Q: How does a small helical binder hold on to a site where a nonpolar patch sits beside both positive and negative charges? The target is a colicin transporter from Micrococcales.

Target sequence: MITSTSTARRRTRSSHQGERGDLHAVAPVPRTVVDLLARSDAELGAAELATDPAERFVHGHLAALRAGAALLEVTGRPVRRPMPRTVWDMVSAVAPELSAWAGFFAAGAPTRAAVESGRDADVDETRADRTVAAAEDFQDAVRALVLPPHEHTLDLEAS

Starting binder: MSEKDLFRKFMRLYLRLEKAKGGGGPREEQEEAARALREFLEEYADDLAPDVQPSVRSAREFLR

The predicted pose of the binder on its target:
Amino acid sequence: MITSTSTARRRTRSSHQGERGDLHAVAPVPRTVVDLLARSDAELGAAELATDPAERFVHGHLAALRAGAALLEVTGRPVRRPMPRTVWDMVSAVAPELSAWAGFFAAGAPTRAAVESGRDADVDETRADRTVAAAEDFQDAVRALVLPPHEHTLDLEAS
Amino acid sequence: MSEKDLFRKFMRLYLRLEKAKGGGGPREEQEEAARALREFLEEYADDLAPDVQPSVRSAREFLR
């Protein structure tokens, strides 16, 4: 029985409530950021449906990559030299408080490349689930930094 | 404690310390965050999965 549609959980109840009582609307979130976070959510949804742990891992890692990209759209890329080469290096540079996440996903990037190219990869159920959990937590941290306070998912929805 | 729970606790402790040191937080919070992470690693580092071990090494360097 599939009663938990993502739409029912994802803001069906929220859209009509705060809008009339908030006379000081927060700054608009850039469309690119919204789109990247939506793609991150879609990857998490795909991870939830995936039965193959390698597939679940790839979706989880991509969800994190999209969330990192959303952060960079808000902060801009680092301007230091030499230029960072990966999203994870850039995230560490612009948001040092997220460096632990960036390091974890950077360490997983070769495994994702191997899975995507059809090579042998060491991805079991626990690693896949750990990666998805990390991506969920990283996305929550990014949302807390880039979205207006009433749209923060980390504090209001995680409780 | 499941492997997922251990991993999440590790990351929370590591990020707590990163925030305290990076934000110039109170010395007391920096010391408590470092102690909490150090105690966790002393007891559980070997229980964390192989793919987490690079992060464990980074955390130990950060504790120095």

A: Binder positions run from 1 to 64, so higher numbers always belong to the target. The binder's first and third helices cover the patch around A100, W101 and F104, and offer opposite charges to R127, R130, E136 and D137. All structures and outcomes here are computed predictions, untested by experiment.

Q: Binder Y14, in helix 1, rests against target A100. Is the Y14->W candidate a stronger or weaker binder than the start?

A: A much weaker one, by prediction. Tryptophan still meets A100, but binder R8 loses its salt bridge to E136 and K4 leaves A133. The larger ring may shift how the helix sits.

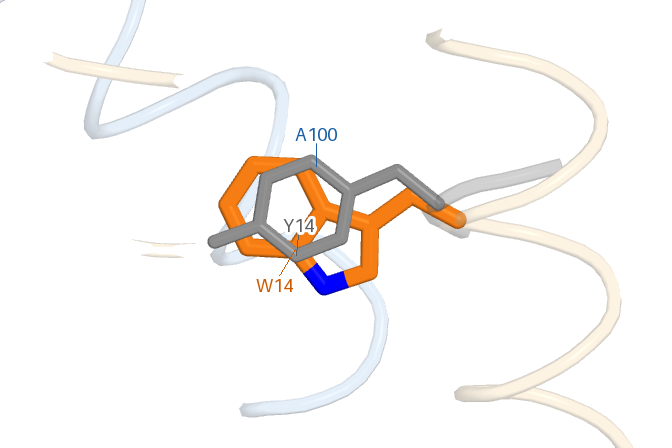
Y14->W beside target A100, with the old side chain gray, the new one orange and target residues blue. Each close-up shows one of several predicted models, with close polar atoms joined by dashes; the text goes by what most predictions agree on, which may be fewer bonds.

Q: Loop residue G25 has no lasting contact with the target. Would G25->A make the complex more or less stable?

A: Less stable, in the model. Alanine makes no steady contact either, and binder E18 loses a hydrogen bond to the S99 backbone. The contacts explain little; perhaps the loop needs glycine's flexibility.

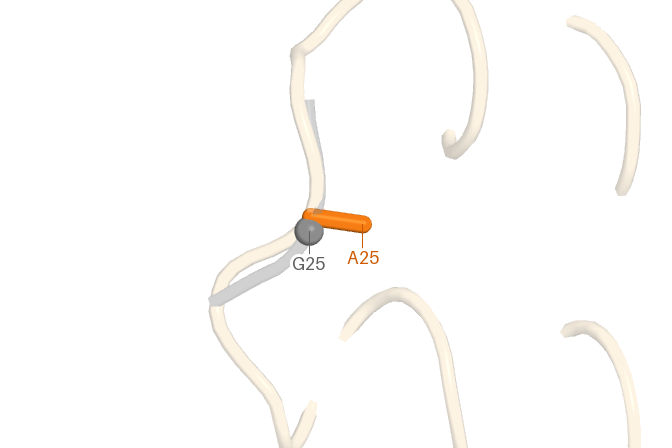
G25->A, with no target residue near enough to draw.

Q: R8, in helix 1, lies against A133 and forms salt bridges with E136 and D137. Is binding preserved with R8->H?

A: No, predicted binding falls sharply. Histidine only grazes D137, and is probably too short and too seldom charged to replace arginine.

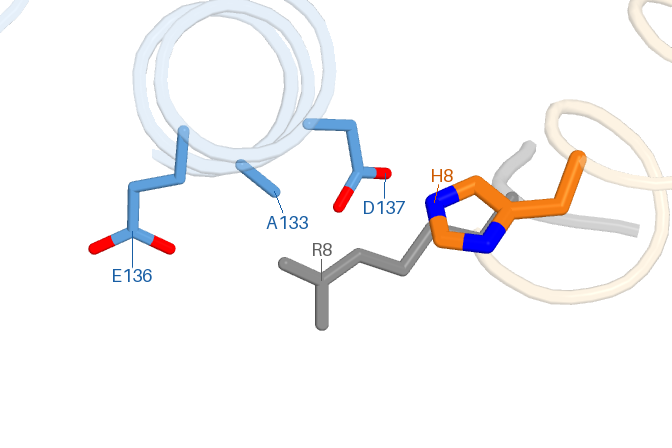
R8->H with target A133, E136 and D137.

Q: D51, in helix 3, leans on R127 and pairs with both R127 and R130. Does D51->S give a stronger or weaker binder?

A: A far weaker one is predicted. This candidate cannot be placed reliably on the target, so its contacts are unknown. Removing a negative charge beside two arginines is the likely cost.

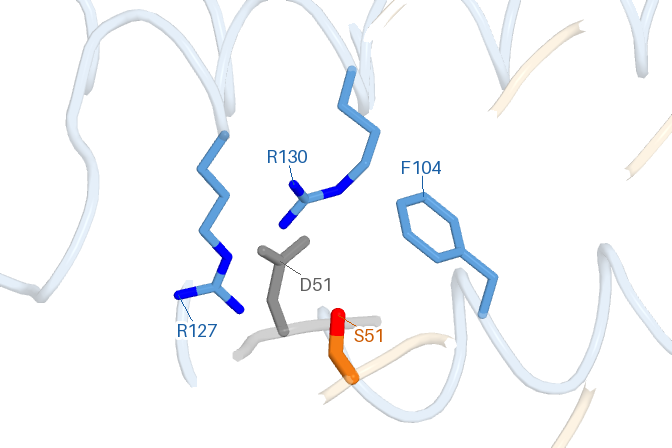
D51->S with target F104, R127 and R130.

Q: If R8->I replaces the arginine that pairs with E136 and D137, is the complex more or less stable?

A: Much less stable, as computed, and no trustworthy arrangement emerges. A branched hydrocarbon presumably has nothing to offer those carboxylates.

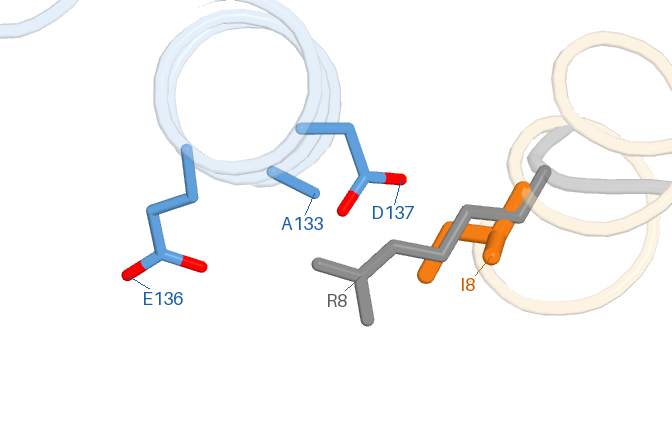
R8->I with target A133, E136 and D137.

Q: V52, in helix 3, sits against R130. Does binding survive V52->W?

A: It is predicted to drop steeply. Tryptophan reaches A100 and F104, while binder F7 loses F104 and L15 loses A100. The bulky ring seems to displace residues already covering the patch.

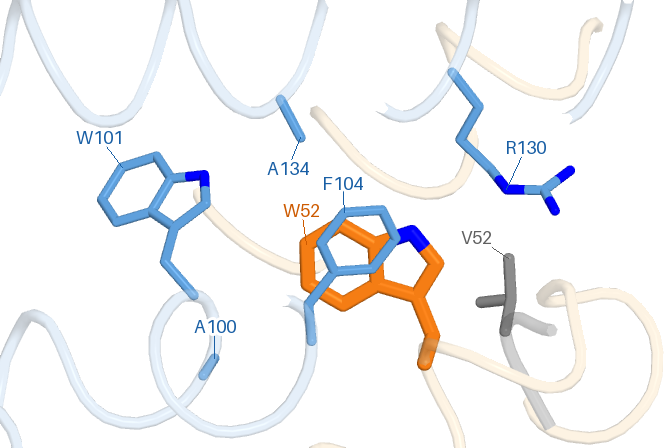
V52->W with target A100, W101, F104, R130 and A134.

Q: E18, in helix 1, touches S99 and A100 and hydrogen-bonds to their backbone. Is the E18->Y candidate stronger or weaker?

A: Much weaker, the model says. Tyrosine lies against the target loop at P96 and E97 instead, and binder V52 and P54 lose R130 and A107. Accommodating the ring may tilt the whole binder.

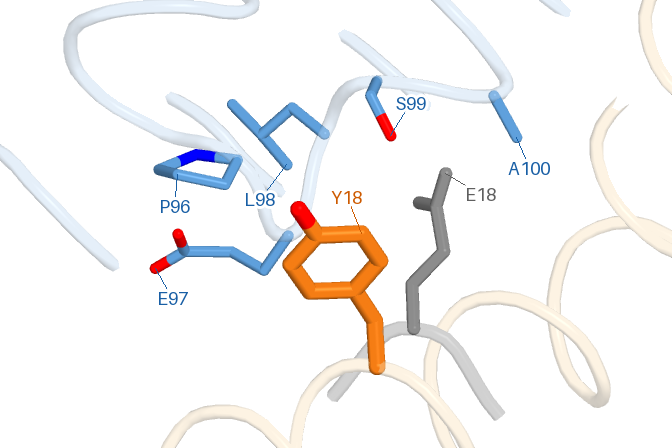
E18->Y with target residues P96 through A100.

Q: R8->Q puts a neutral, polar side chain where arginine meets A133, E136 and D137. Would the complex be more or less stable?

A: Far less stable, by prediction. Glutamine finds no steady partner. Binder S55 gains hydrogen bonds to the backbone of A100 and F104, but these apparently cannot offset the missing salt bridges.

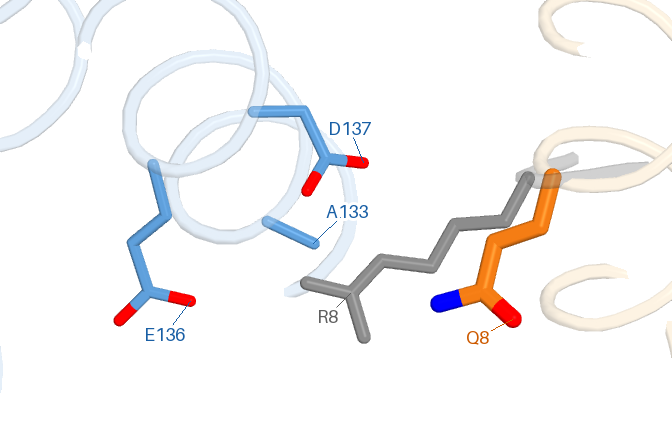
R8->Q with target A133, E136 and D137.

Q: E3, early in helix 1, forms a salt bridge with R130. Is binding preserved with E3->F?

A: No, expected binding is greatly reduced, and the binder's placement is uncertain. Phenylalanine can stack on arginine, but here that probably cannot substitute for a charge pair.

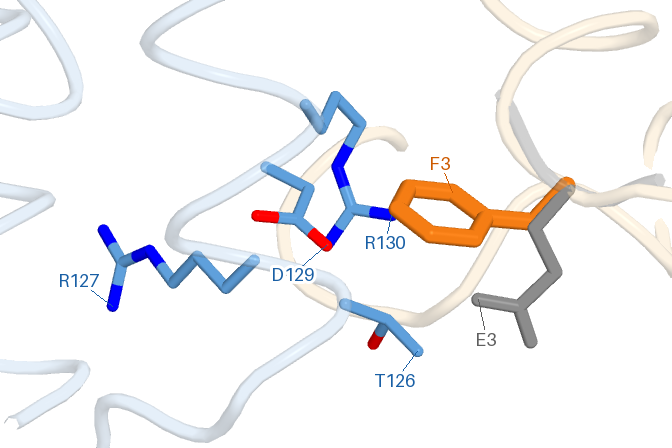
E3->F laid onto the starting design's pose, with target T126, R127, D129 and R130.

Q: S55, in helix 3, just brushes F104. Does S55->T make a stronger or weaker binder?

A: A stronger one is predicted, and it becomes the current lead. Threonine lightly touches A100, G103 and F104. Binder E18 gains a hydrogen bond to S99, though K4 loses A133 and R8 loses E136. The added methyl may fill a small gap, but such light contacts only partly explain the gain.

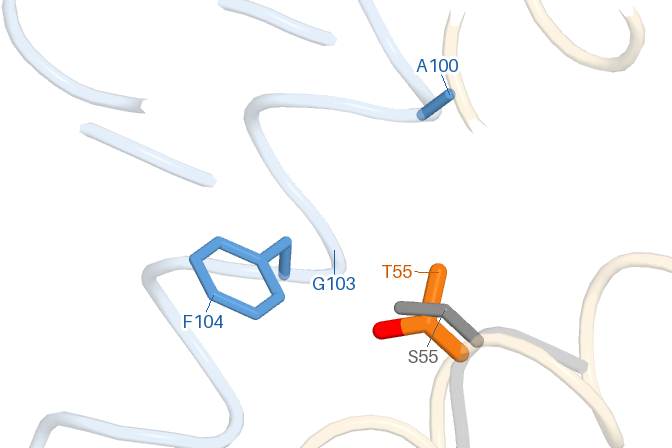
S55->T with target A100, G103 and F104.

Q: In the current lead, E18 contacts E97, S99 and A100, with hydrogen bonds to the latter two. Would E18->D leave the complex more or less stable?

A: Less stable, as modelled. Aspartate keeps the backbone hydrogen bonds but gives up the packing against A100 and the bond to the S99 side chain. Its shorter reach may be responsible.

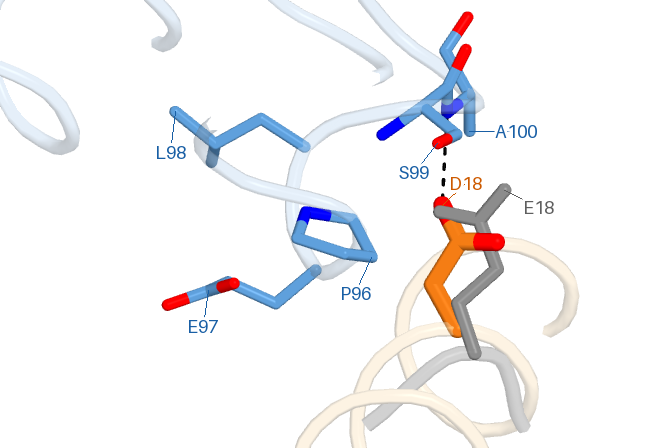
E18->D with target residues P96 through A100.

Q: A49, in a binder loop, only skims R130. Does binding hold up with A49->Y?

A: No, it is predicted to be much poorer. Tyrosine hydrogen-bonds to D124 and lies against T126 and R130, so the contacts do not explain the loss.

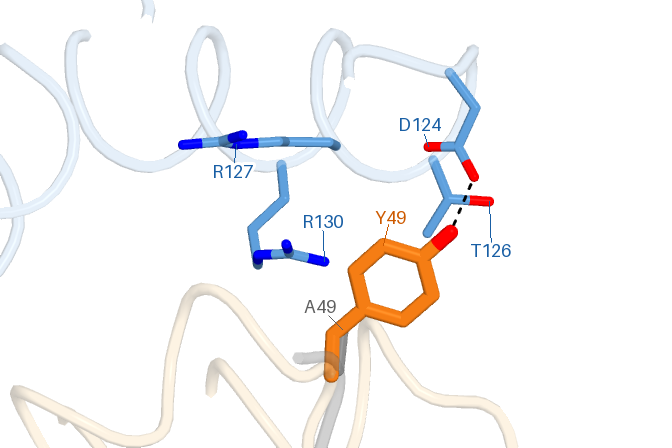
A49->Y with target D124, T126, R127 and R130.

Q: E3->D shortens the acid that pairs with R130. Is this candidate stronger or weaker than the current lead?

A: Stronger, by prediction, so the current lead now carries D3 along with T55. Aspartate keeps the salt bridge and adds contact with T126. Binder K4 and R8 settle against A133, and R8 regains E136. The shorter acid may seat this end of the helix better.

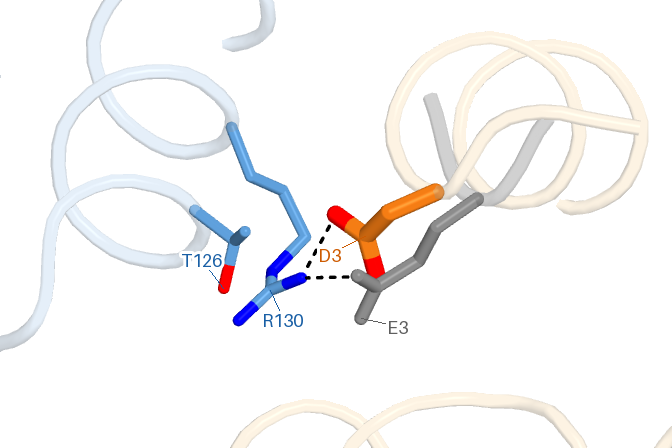
E3->D with target T126 and R130.

Q: E18 now touches E97, S99 and A100 and hydrogen-bonds to the A100 backbone. With E18->L, is the complex more or less stable?

A: About equally stable in the model, and the current lead keeps glutamate. Leucine contacts E97 and A100 without hydrogen bonds. Taken with aspartate and tyrosine, this suggests that size and packing against A100 matter more than charge.

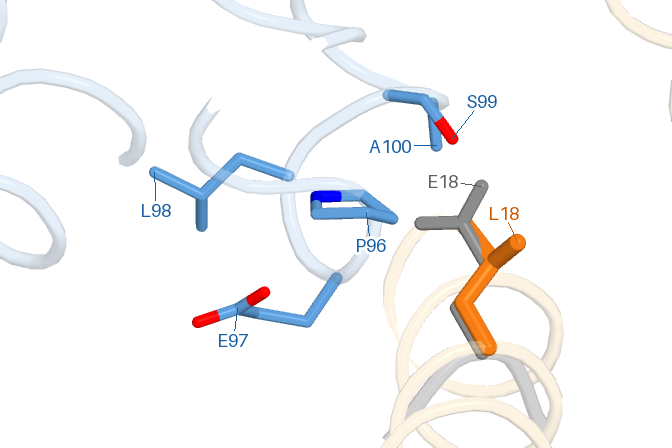
E18->L with target residues P96 through A100.

Q: M11, in helix 1, covers A100 and W101. Is binding preserved with M11->A?

A: Yes, predicted binding is essentially preserved, though the mutation is not carried forward. Alanine still touches W101. Binder L15 loses A100 while D3 and K4 gain packing against R130, so small adjustments may compensate for the lost bulk.

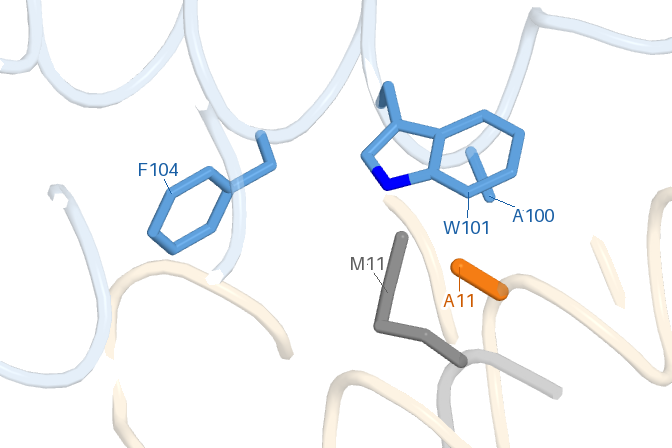
M11->A with target A100, W101 and F104.

Q: In the current lead, R8 meets A133 and pairs with E136 and D137. Is the R8->Y candidate stronger or weaker?

A: Far weaker, as computed. Tyrosine touches A133 and D137 and hydrogen-bonds to D137 and the backbone of A133 and A134, but forms no salt bridge. As with the other replacements, the missing positive charge is the likely cause.

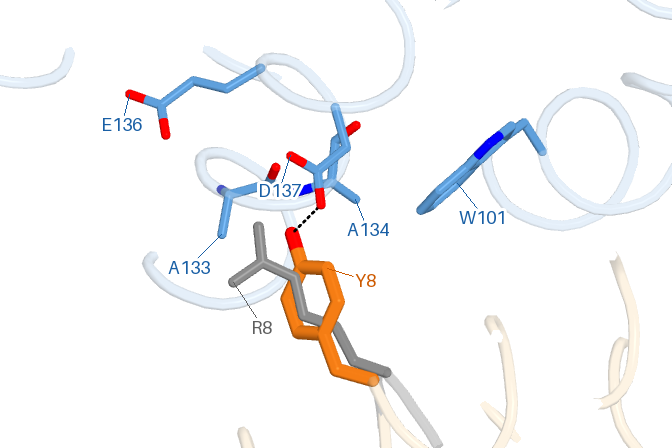
R8->Y with target W101, A133, A134, E136 and D137.

Q: D51->R reverses the charge that pairs with R127 and R130. Would the complex be more or less stable?

A: Much less stable, by prediction, with no dependable binding geometry. Repulsion from the target's arginines is plausible, and the serine result suggests that losing the acid is already costly.

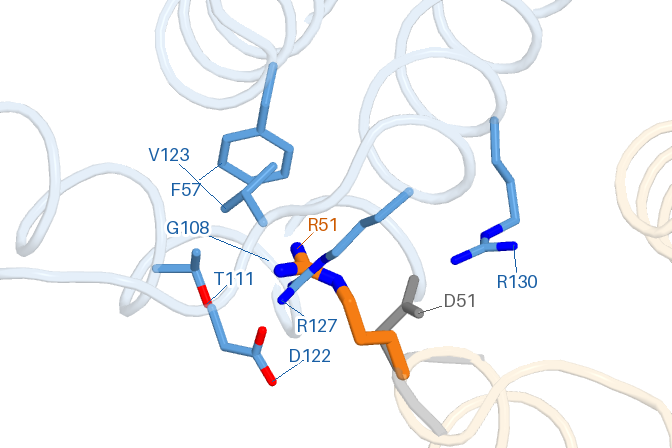
D51->R laid onto the current lead's pose, with target residues including D122, V123, R127 and R130.

Q: Which design comes out best overall?

A: The one combining S55->T and E3->D. It is predicted to bind far better than the start, with a confidently modelled interface.

Its sequence: MSDKDLFRKFMRLYLRLEKAKGGGGPREEQEEAARALREFLEEYADDLAPDVQPTVRSAREFLR

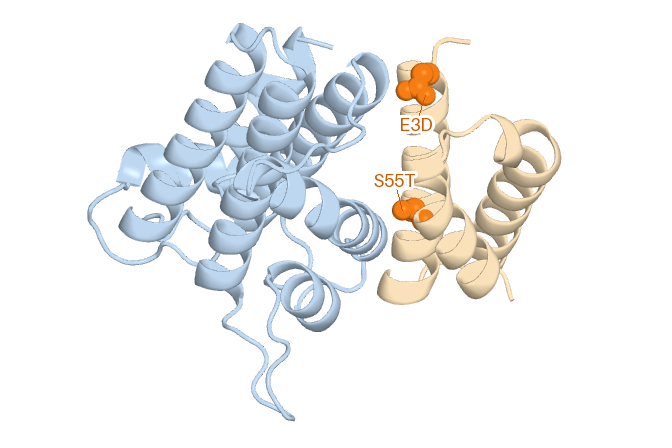
The whole final complex, with the target pale blue, the binder pale orange and the changed side chains, D3 and T55, as orange spheres.

Q: What does this target want from a binder?

A: The predictions favor matched charges around a closely fitted nonpolar center. That means acids at binder positions 3 and 51, preferably aspartates, facing target R130 and R127, and arginine at 8 facing E136 and D137. Binder F7, M11, Y14 and L15 cover the patch at A100, W101 and F104, although F7 and L15 are never varied and position 11 tolerates alanine. Threonine is favored over serine at 55, glutamate or leucine suits 18, and glycine is preferred to alanine at 25.

The predictions disfavor removing the charges at 3, 8 or 51, and adding aromatic bulk at 14, 18, 49 or 52, even where a ring makes new contacts.